The target was the rhodanese domain of the uncharacterized protein BU052 from Buchnera aphidicola: NQDKAIVVDTRSLESFKEGHILNSINVPLKNIFLGKIKEIEIYKMFPIILVLSDTYKVNACIKKFFEYGFNRVYILKNGLYYWKTDNLPLI

The starting binder was an antibody Fv: VH: EVTLKESGPALVKPTQTLTLTCTFSGFSASAENLVLGWIRQPPGKALEWLANIYADDNQLYNPSLKNRLTISKDTSKNQVVLTMTNMDPVDTATYYCARLLPMAFDVWGQGTMVTVSS VL: DIQMTQSPSSLSASVGDRVTITCLASEDISRWLAWYQQKPGKAPKLLIYAASSLESGVPSRFSGSGSGTDYTLTISSLQPEDFATYYCQQGRGSPLTFGGGTKVEIK

Predicted starting complex, target first:
């Protein structure tokens, strides 16, 4: 399909390098609040799946994406830990 | 079954405005993630992304050209239109319409060659 | 902007040869790299996306590899229809940018 999602991993670069979902892109959370998601605005109509280790900041993160024109933003349930235990591909 | 076809003038004089039309078929005009873009290629040179138009009629332009480009869509005609002002001989290129999926353009039109000369 | 440097700019090879083309990104693009084939007078054709995923209908002699900034397209046994120009493209950031191309010619 045409409804392919983009996985944005908001963890630190170090955590991302230790293991991440195949084809996800790393935009650390502090960079999101600095506006670095503008770099991927070309994909703003696609579904965005966020990987967050700190669920406390979920709403603020989603709001920032909406400010840059992303309107289909979802959170990966149970974060990356659940993804690993479901045997989904990581790099 | 998914097709894109570019149309427009083959020859444009310097300073004139170029208008190109991309007619598309074989996929839903209501697709939520539909993204169509324009890419050009000067003879013998690399490809250059120009602009995208999105299902909700939002646009995005290559910053190096954004004050010269306008892109619009007519869903009822299955068409995307690119307008480029103040054409110069360096703008001589083949112009392609293409569909963007995450990472890549998976369907391309055959392209239309535009020559800019006096 | 993310600059894509492709090498070599041209190469000559015989049918049956293994051909390797390299693409270097100016910053980490997280495997968001596509490879296209283009024959004279034709539009580019998508071969590989996500660095290593083969587009539907593309022969298995084409493969892609790499991570970070360094990526490679390999044609394991060159066929007559593979003589073309090949381009890489990063999809990580706007503006989308392409490599300068590698022309593969018959020896």
């Amino acid at each position: 399909n045409q409804d392919k999602a983009i996985v944005v991993d908001t963890r630190s670069l170090e955590s991302f390098k230790e293991g991440h979902i195949l084809n996800s892109i790393n935009v650390p959370l502090k960079n999101i609040f600095l506006g670095k998601i503008k770099e991927i605005e070309i994909y703003k109509m696609f579904p965005i799946i966020l990987v967050l280790s700190d669920t406390y900041k979920v709403n603020a993160c989603i709001k920032k994406f909406f400010e840059y024109g992303f309107n289909r933003v979802y959170i990966l349930k149970n974060g990356l830990y659940y993804w690993k235990t479901d045997n989904l591909p990581l790099i | 079954e998914v097709t894109l076809k570019e149309s427009g003038p083959a020859l444009v004089k310097p300073t004139q405005t170029l208008t190109l039309t991309c007619t598309f078929s074989g996929f839903s005009a209501s697709a939520e993630n539909l993204v169509l873009g324009w890419i050009r290629q000067p003879p013998g040179k690399a490809l250059e992304w120009l602009a995208n138009i999105y299902a909700d009629d939002n646009q995005l332009y290559n910053p190096s050209l954004k004050n010269r480009l306008t892109i619009s869509k007519d869903t009822s005609k299955n068409q995307v239109v690119l307008t480029m002002t103040n054409m110069d001989p360096v703008d001589t290129a083949t112009y392609y319409c293409a569909r963007l999926l995450p990472m890549a353009f998976d369907v391309w039109g055959q392209g239309t060659m535009v020559t800019v000369s006096s | 902007d993310i600059q894509m440097t492709q090498s070599p700019s041209s190469l000559s090879a015989s049918v049956g040869d293994r051909v390797t083309i390299t693409c270097l990104a100016s910053e980490d693009i997280s495997r968001w790299l596509a490879w296209y084939q283009q024959k004279p007078g034709k539009a580019p054709k998508l071969l590989i996306y996500a660095a290593s995923s083969l587009e539907s209908g593309v022969p298995s002699r084409f493969s892609g590899s790499g991570s970070g900034t360094d990526y490679t397209l390999t044609i394991s046994s060159l066929q007559p229809e593979d003589f073309a120009t090949y381009y890489c493209q990063q999809g990580r950031g706007s503006p989308l940018t392409f490599g300068g191309g590698t022309k593969v010619e018959i020896k």

Binder residues are marked HC (heavy chain) or LC (light chain), and unmarked residues belong to the target. Numbering runs sequentially along each chain. All structures and binding effects described here were predicted by computation, and none was measured.

The site was largely made of loops. HC Tyr54 and its neighbours covered Ile42, Lys44 and Met45, while the first and third heavy-chain loops met Phe46. LC Trp32 lay against a hydrophobic patch formed by Ile6, Ile25 and Tyr43. Salt bridges joined LC Arg92 to Glu39 and HC Glu32 to Arg72.

The first variant, HC Gln59Glu/Met103Phe with LC Ser53Lys/Gly91Leu, was a predicted loser for binding. HC Met103 had touched Asn23, and its backbone and that of LC Gly91 had hydrogen-bonded to Tyr43. The other two positions had made no lasting contact. The variant could not be placed reliably on the target, so the cause was unclear, and the starting design remained the running best.

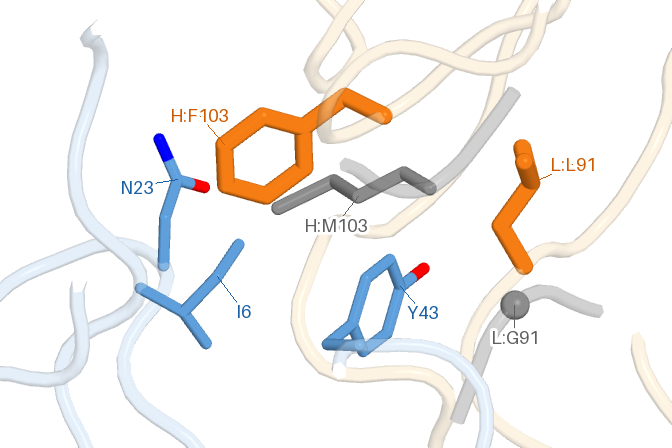
HC Met103Phe and LC Gly91Leu near Ile6, Asn23 and Tyr43, with old side chains gray, new ones orange and target residues blue. In every panel, a dashed line is a polar contact in that particular model; a bond that most other predictions lack is treated as absent in the text.

In the presence of HC Asp56Asn/LC Trp32Tyr, modelled binding appeared enhanced. The tyrosine still covered Ile6, Ile25 and Tyr43, though it lacked the tryptophan's hydrogen bond to the Asn23 backbone. LC Arg31 now bonded to Asn23, while HC Leu100 lost contact with Ile42 and Tyr43. HC Asn56 met Met45 as the aspartate had, but without a charge. This comparison could not divide the credit, and both replacements were carried forward.

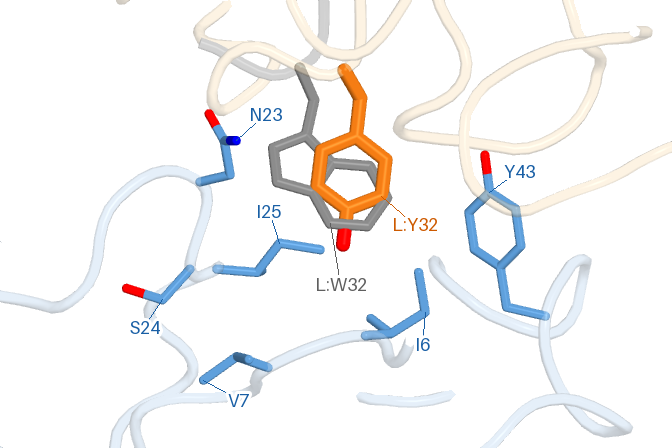
LC Trp32Tyr beside Ile6, Asn23, Ile25 and Tyr43.

Adding LC Ser30Asp/Tyr32Phe was expected to make binding much weaker. Phenylalanine kept the ring's hydrophobic partners, but aspartate only grazed Ile25, against which the serine had rested. The backbone bond from HC Met103 to Tyr43 also disappeared. A carboxylate beside a nonpolar patch may have been costly, as may the missing hydroxyl. Neither replacement was kept.

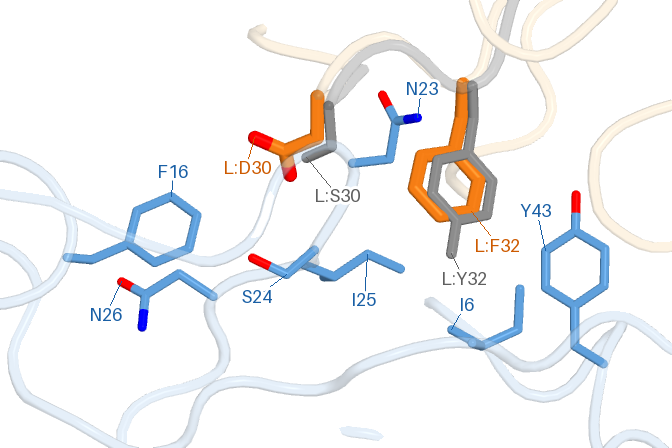
LC Ser30Asp/Tyr32Phe with Ile6, Ile25, Asn26 and Tyr43.

For LC Arg31Thr/Ala50Asp, the model expected binding to fall sharply. The arginine had lain against Leu22 and Asn23, hydrogen-bonding to the latter, and the alanine had just reached Asn23. Threonine was probably too short to do the arginine's work, but no dependable structure emerged to confirm this, and the pair was dropped.

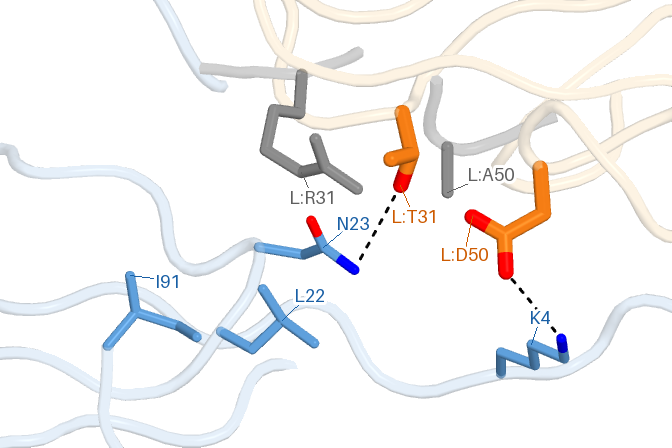
LC Arg31Thr/Ala50Asp near Lys4, Leu22 and Asn23.

On the next prediction, LC Arg92Ser made binding far weaker. Arginine had both packed against Ile25 and formed a salt bridge with Glu39, whereas serine merely brushed Glu39, Ile40 and Tyr43. New contacts from LC Ser30 and LC Ser94 came alongside lost heavy-chain packing at Lys44. This single replacement suggested that the position needed length, positive charge or both, and the arginine stayed.

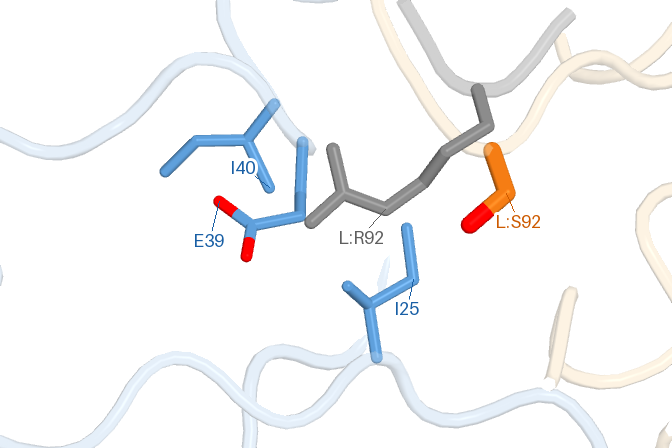
LC Arg92Ser beside Ile25, Glu39 and Ile40.

For the variant HC Tyr54Met/Leu101Lys/Pro102Asp with LC Ser94Met, computed affinity fell far below the running best. HC Tyr54 had spanned Ile42, Lys44 and Met45 and bonded to the Ile42 backbone, and HC Pro102 had fitted against Lys4, Ile6 and Phe46. The other two residues had made only glancing contacts. Losing both rings while putting charges near Phe46 was a plausible cause, though the rejected variant gave no trustworthy complex.

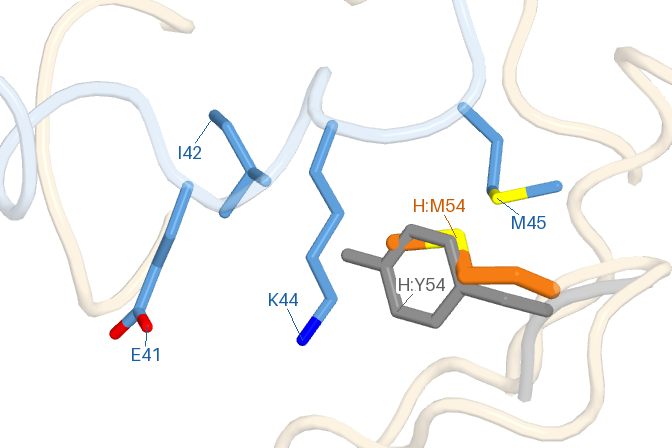
HC Tyr54Met near Ile42, Lys44 and Met45, with the variant laid onto the earlier design's pose.

HC Arg99Asn came out a loser in predicted binding and was set aside. Neither side chain held a steady contact with the target, so direct interactions did not explain the result. Elsewhere, packing against Arg72, Lys44 and Asn23 was reduced, while LC Tyr49 gained Lys4. The arginine may have helped to position the surrounding loops.

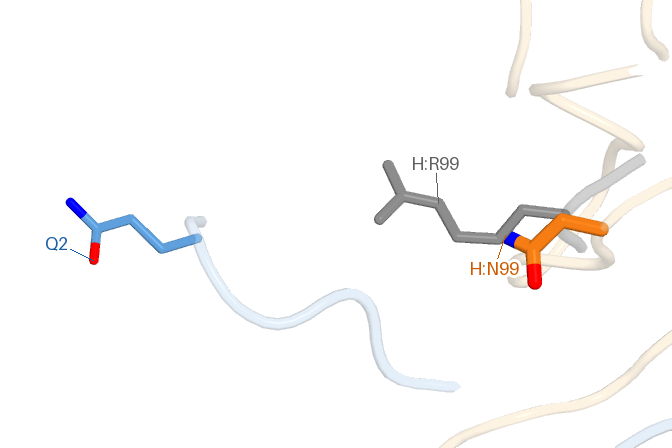
HC Arg99Asn shown with Gln2.

With HC Arg99Asp/Leu101His and LC Ser30Ala/Tyr32Met present, modelled binding appeared diminished. The aspartate gained a salt bridge to Lys4, and the histidine packed against the same lysine. However, LC Met32 lacked the ring's contact with Ile6, and LC Ala30 scarcely reached Ile25. The gains at Lys4 apparently did not repay thinner hydrophobic cover, the removal of HC Arg99, or both. The running best stood.

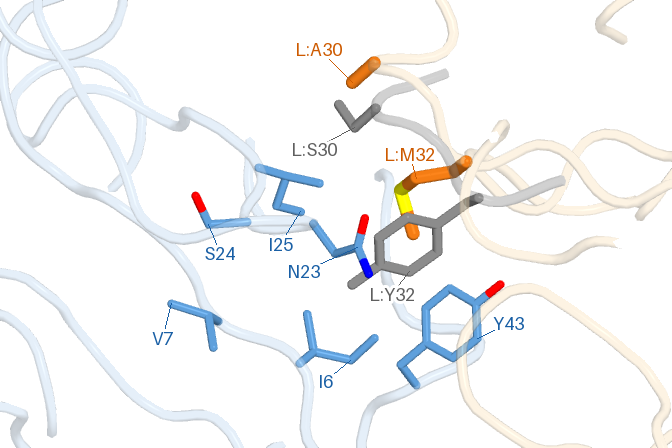
LC Ser30Ala/Tyr32Met with Ile6, Ile25 and Tyr43.

Adding HC Asn58Asp was predicted to make binding tighter. Asparagine had already rested against Lys44, and aspartate, almost identical in shape, preserved that contact while adding a salt bridge. The gain most likely came from supplying a complementary charge where the geometry already fitted. This variant became the running best.

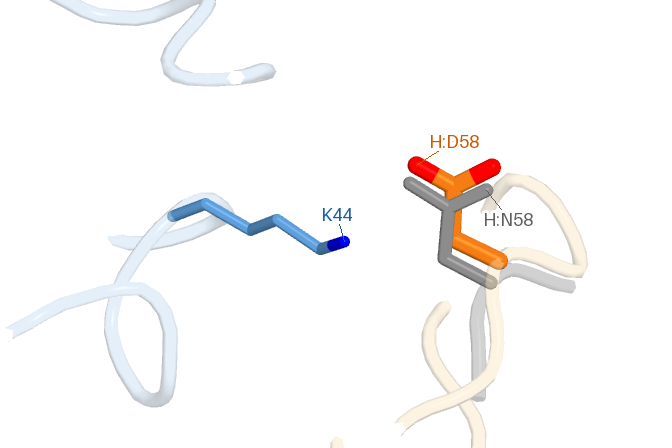
HC Asn58Asp beside Lys44.

For LC Gly91Leu alone, the model expected binding to hold. The hydrogen bond to Tyr43 came from the backbone and survived the larger side chain, which added no contact. This hinted that the leucine was not the sole cause of the first variant's decline, although the background had since changed. Glycine was retained.

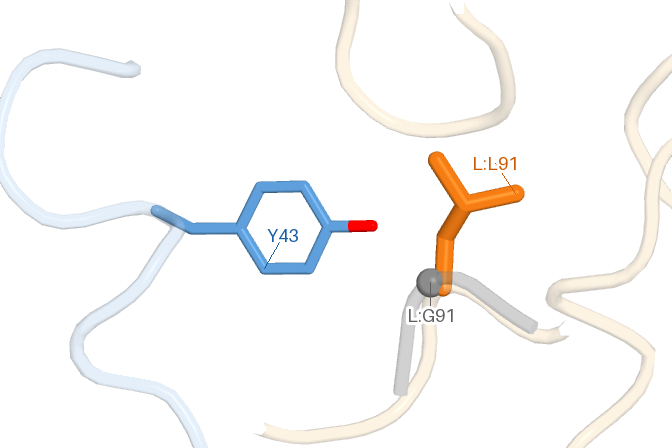
LC Gly91Leu beside Tyr43.

As predicted by the model, the reversion HC Asn56Asp made binding weaker. Both residues packed against Met45, so the contacts did not distinguish them. A neutral amide may have been easier to strip of water beside methionine, or an aspartate may have repelled the nearby HC Asp58. Asparagine stayed, now with independent support.

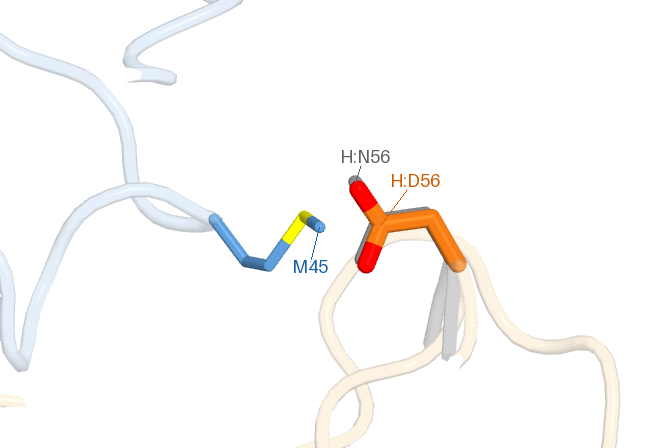
HC Asn56Asp beside Met45.

For the variant HC Tyr54Phe/Ala55Trp with LC Ala50Tyr/Gly93Arg, computed affinity rose above the running best. Three small residues that had hardly reached the target gave way to larger ones that did: HC Trp55 met Met45, LC Tyr50 met Asn23, and LC Arg93 formed a salt bridge with Glu39. HC Phe54 kept the tyrosine's packing without its hydrogen bond. More of the heavy chain closed around Ile42, though HC Met103 lost its bond to Tyr43. Fuller coverage probably helped, but no replacement could be singled out, and all four were carried forward.

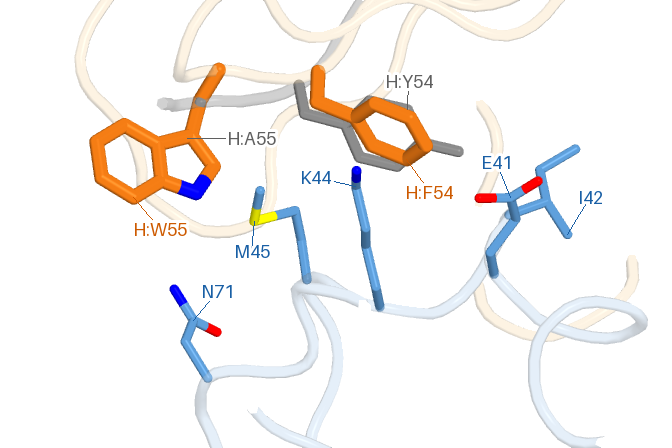
HC Tyr54Phe/Ala55Trp with Ile42, Lys44 and Met45.

LC Arg92His/Leu96His was a heavy loser for predicted binding and was discarded. It removed the arginine that engaged Ile25 and Glu39 and the leucine that lay against Ile42. Histidine, polar and mostly uncharged, seemed a poor substitute for either, although the new complex was too uncertain to interpret.

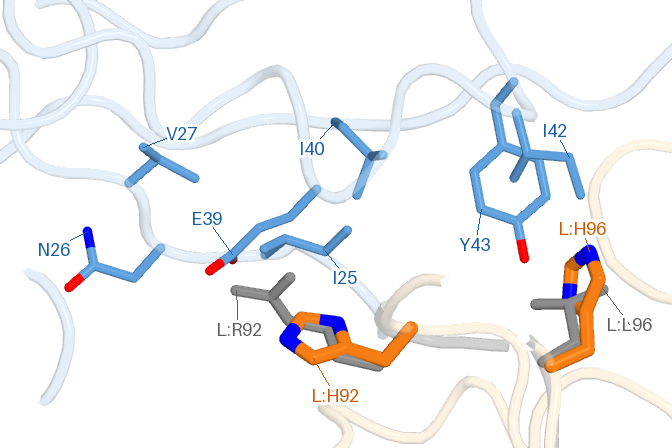
LC Arg92His/Leu96His near Ile25, Glu39 and Ile42, with the variant laid onto the earlier design's pose.

In the presence of HC Val35Tyr/LC Gly91Val, modelled binding appeared greatly diminished. HC Val35 had sat against Phe46, where tyrosine may have been too bulky. LC position 91, whose backbone bonded to Tyr43, had tolerated leucine, but valine branches closer to the backbone and might also have interfered. No reliable structure settled the matter, and neither replacement was adopted.

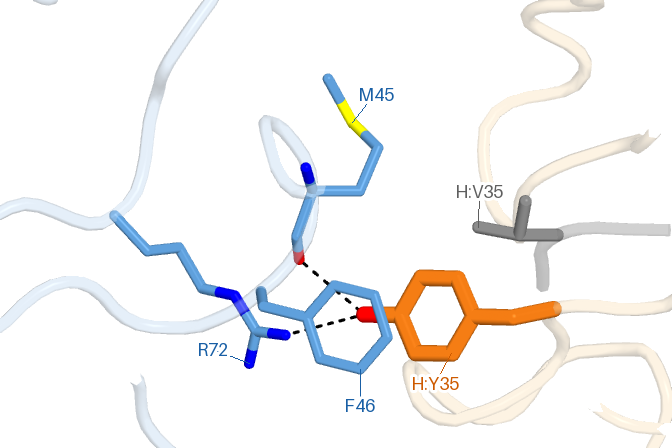
HC Val35Tyr near Met45, Phe46 and Arg72.

Introducing HC Phe54Asn/Trp55Ala was expected to make binding far weaker. Asparagine touched Met45 and bonded to its backbone but gave up Ile42 and Lys44, while alanine made no lasting contact. The salt bridge from HC Asp58 to Lys44 went too. New polar contacts seemed unable to replace broad aromatic packing, and both rings stayed.

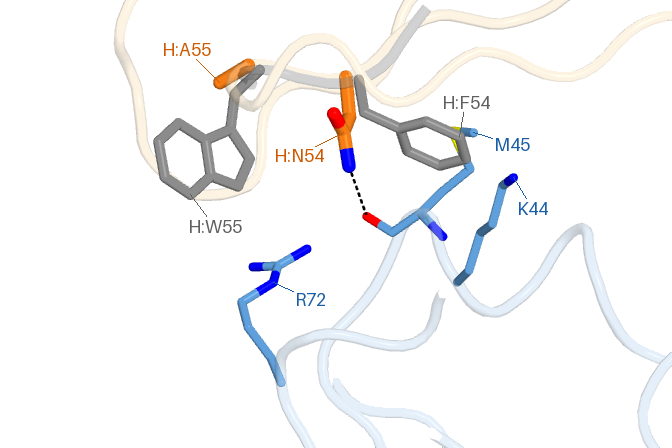
HC Phe54Asn/Trp55Ala near Lys44, Met45 and Arg72, with the old binder laid onto the new pose.

For HC Met103Tyr/LC Arg31Phe, the model expected binding to fall steeply. The tyrosine reached Ile6, where methionine had only skimmed Tyr43, but LC Tyr32 lost both of those residues, perhaps through competition for the patch. The phenylalanine kept none of the arginine's contacts with Leu22 and Asn23. The running best was unchanged.

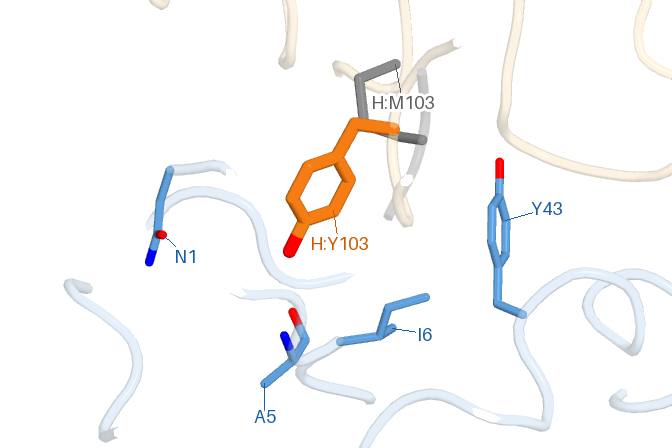
HC Met103Tyr near Ala5, Ile6 and Tyr43.

According to the prediction, HC Phe54Leu/Asn56Gly with LC Arg31Tyr/Ser94Lys made binding much weaker. The variant removed the ring spanning Ile42, Lys44 and Met45, the amide beside Met45 and the arginine bonded to Asn23. It also put lysine where the LC Ser94 backbone had bonded to that of Glu39. Without a credible bound structure the loss could not be apportioned, and the set was rejected.

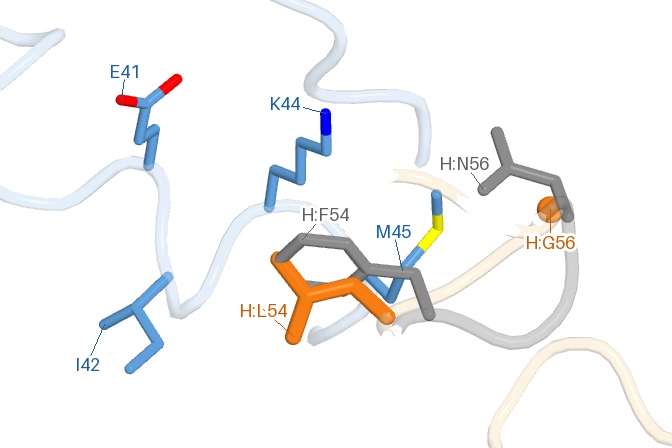
HC Phe54Leu/Asn56Gly near Ile42, Lys44 and Met45, with the variant laid onto the earlier design's pose.

For the HC Leu101Asp/LC Leu96Asn variant, computed affinity dropped far below the running best. LC Leu96 had packed against Ile42, and HC Leu101 had lightly touched Tyr43 and Phe46. Polar groups probably suited these nonpolar surroundings poorly, though the variant's placement was uncertain. Both leucines were kept.

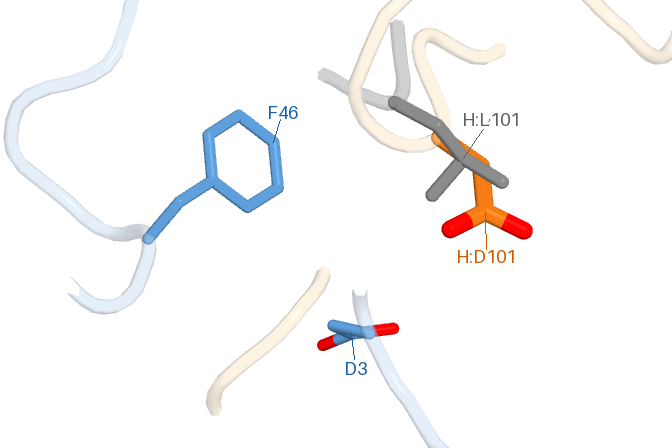
HC Leu101Asp near Asp3 and Phe46, with the variant laid onto the earlier design's pose.

The best design overall carried HC Tyr54Phe/Ala55Trp/Asp56Asn/Asn58Asp and LC Trp32Tyr/Ala50Tyr/Gly93Arg. Its interface was modelled with confidence, and its predicted binding was far better than that of the starting design.

Its sequence was: VH: EVTLKESGPALVKPTQTLTLTCTFSGFSASAENLVLGWIRQPPGKALEWLANIFWNDDQLYNPSLKNRLTISKDTSKNQVVLTMTNMDPVDTATYYCARLLPMAFDVWGQGTMVTVSS VL: DIQMTQSPSSLSASVGDRVTITCLASEDISRYLAWYQQKPGKAPKLLIYYASSLESGVPSRFSGSGSGTDYTLTISSLQPEDFATYYCQQGRRSPLTFGGGTKVEIK

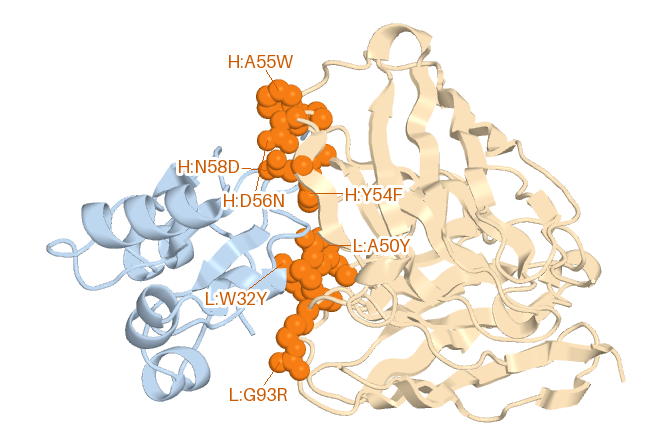
The whole final complex, with the target pale blue, the binder pale orange and side chains that differ from the start as orange spheres.

The predictions favored a binder that covered the target's hydrophobic surfaces and paired the charges beside them. Around Ile42, Met45 and Phe46, this meant aromatic rings at HC 54 and 55, a compact valine at HC 35, proline at HC 102, and leucines at HC 101 and LC 96. On the other side, it meant LC Tyr32 over Ile6, Ile25 and Tyr43, LC Arg31 and LC Tyr50 at Asn23, and LC Arg93 at Glu39. These preferences came from grouped replacements. Firmer evidence from single replacements supported arginine at LC 92 for Ile25 and Glu39, aspartate at HC 58 for Lys44, neutral asparagine at HC 56 beside Met45, and keeping HC Arg99 despite its lack of steady contact. The predictions disfavored variants that put acidic groups beside nonpolar patches, traded contacting aromatic rings for smaller or flexible side chains, or removed the light-chain arginines at the interface.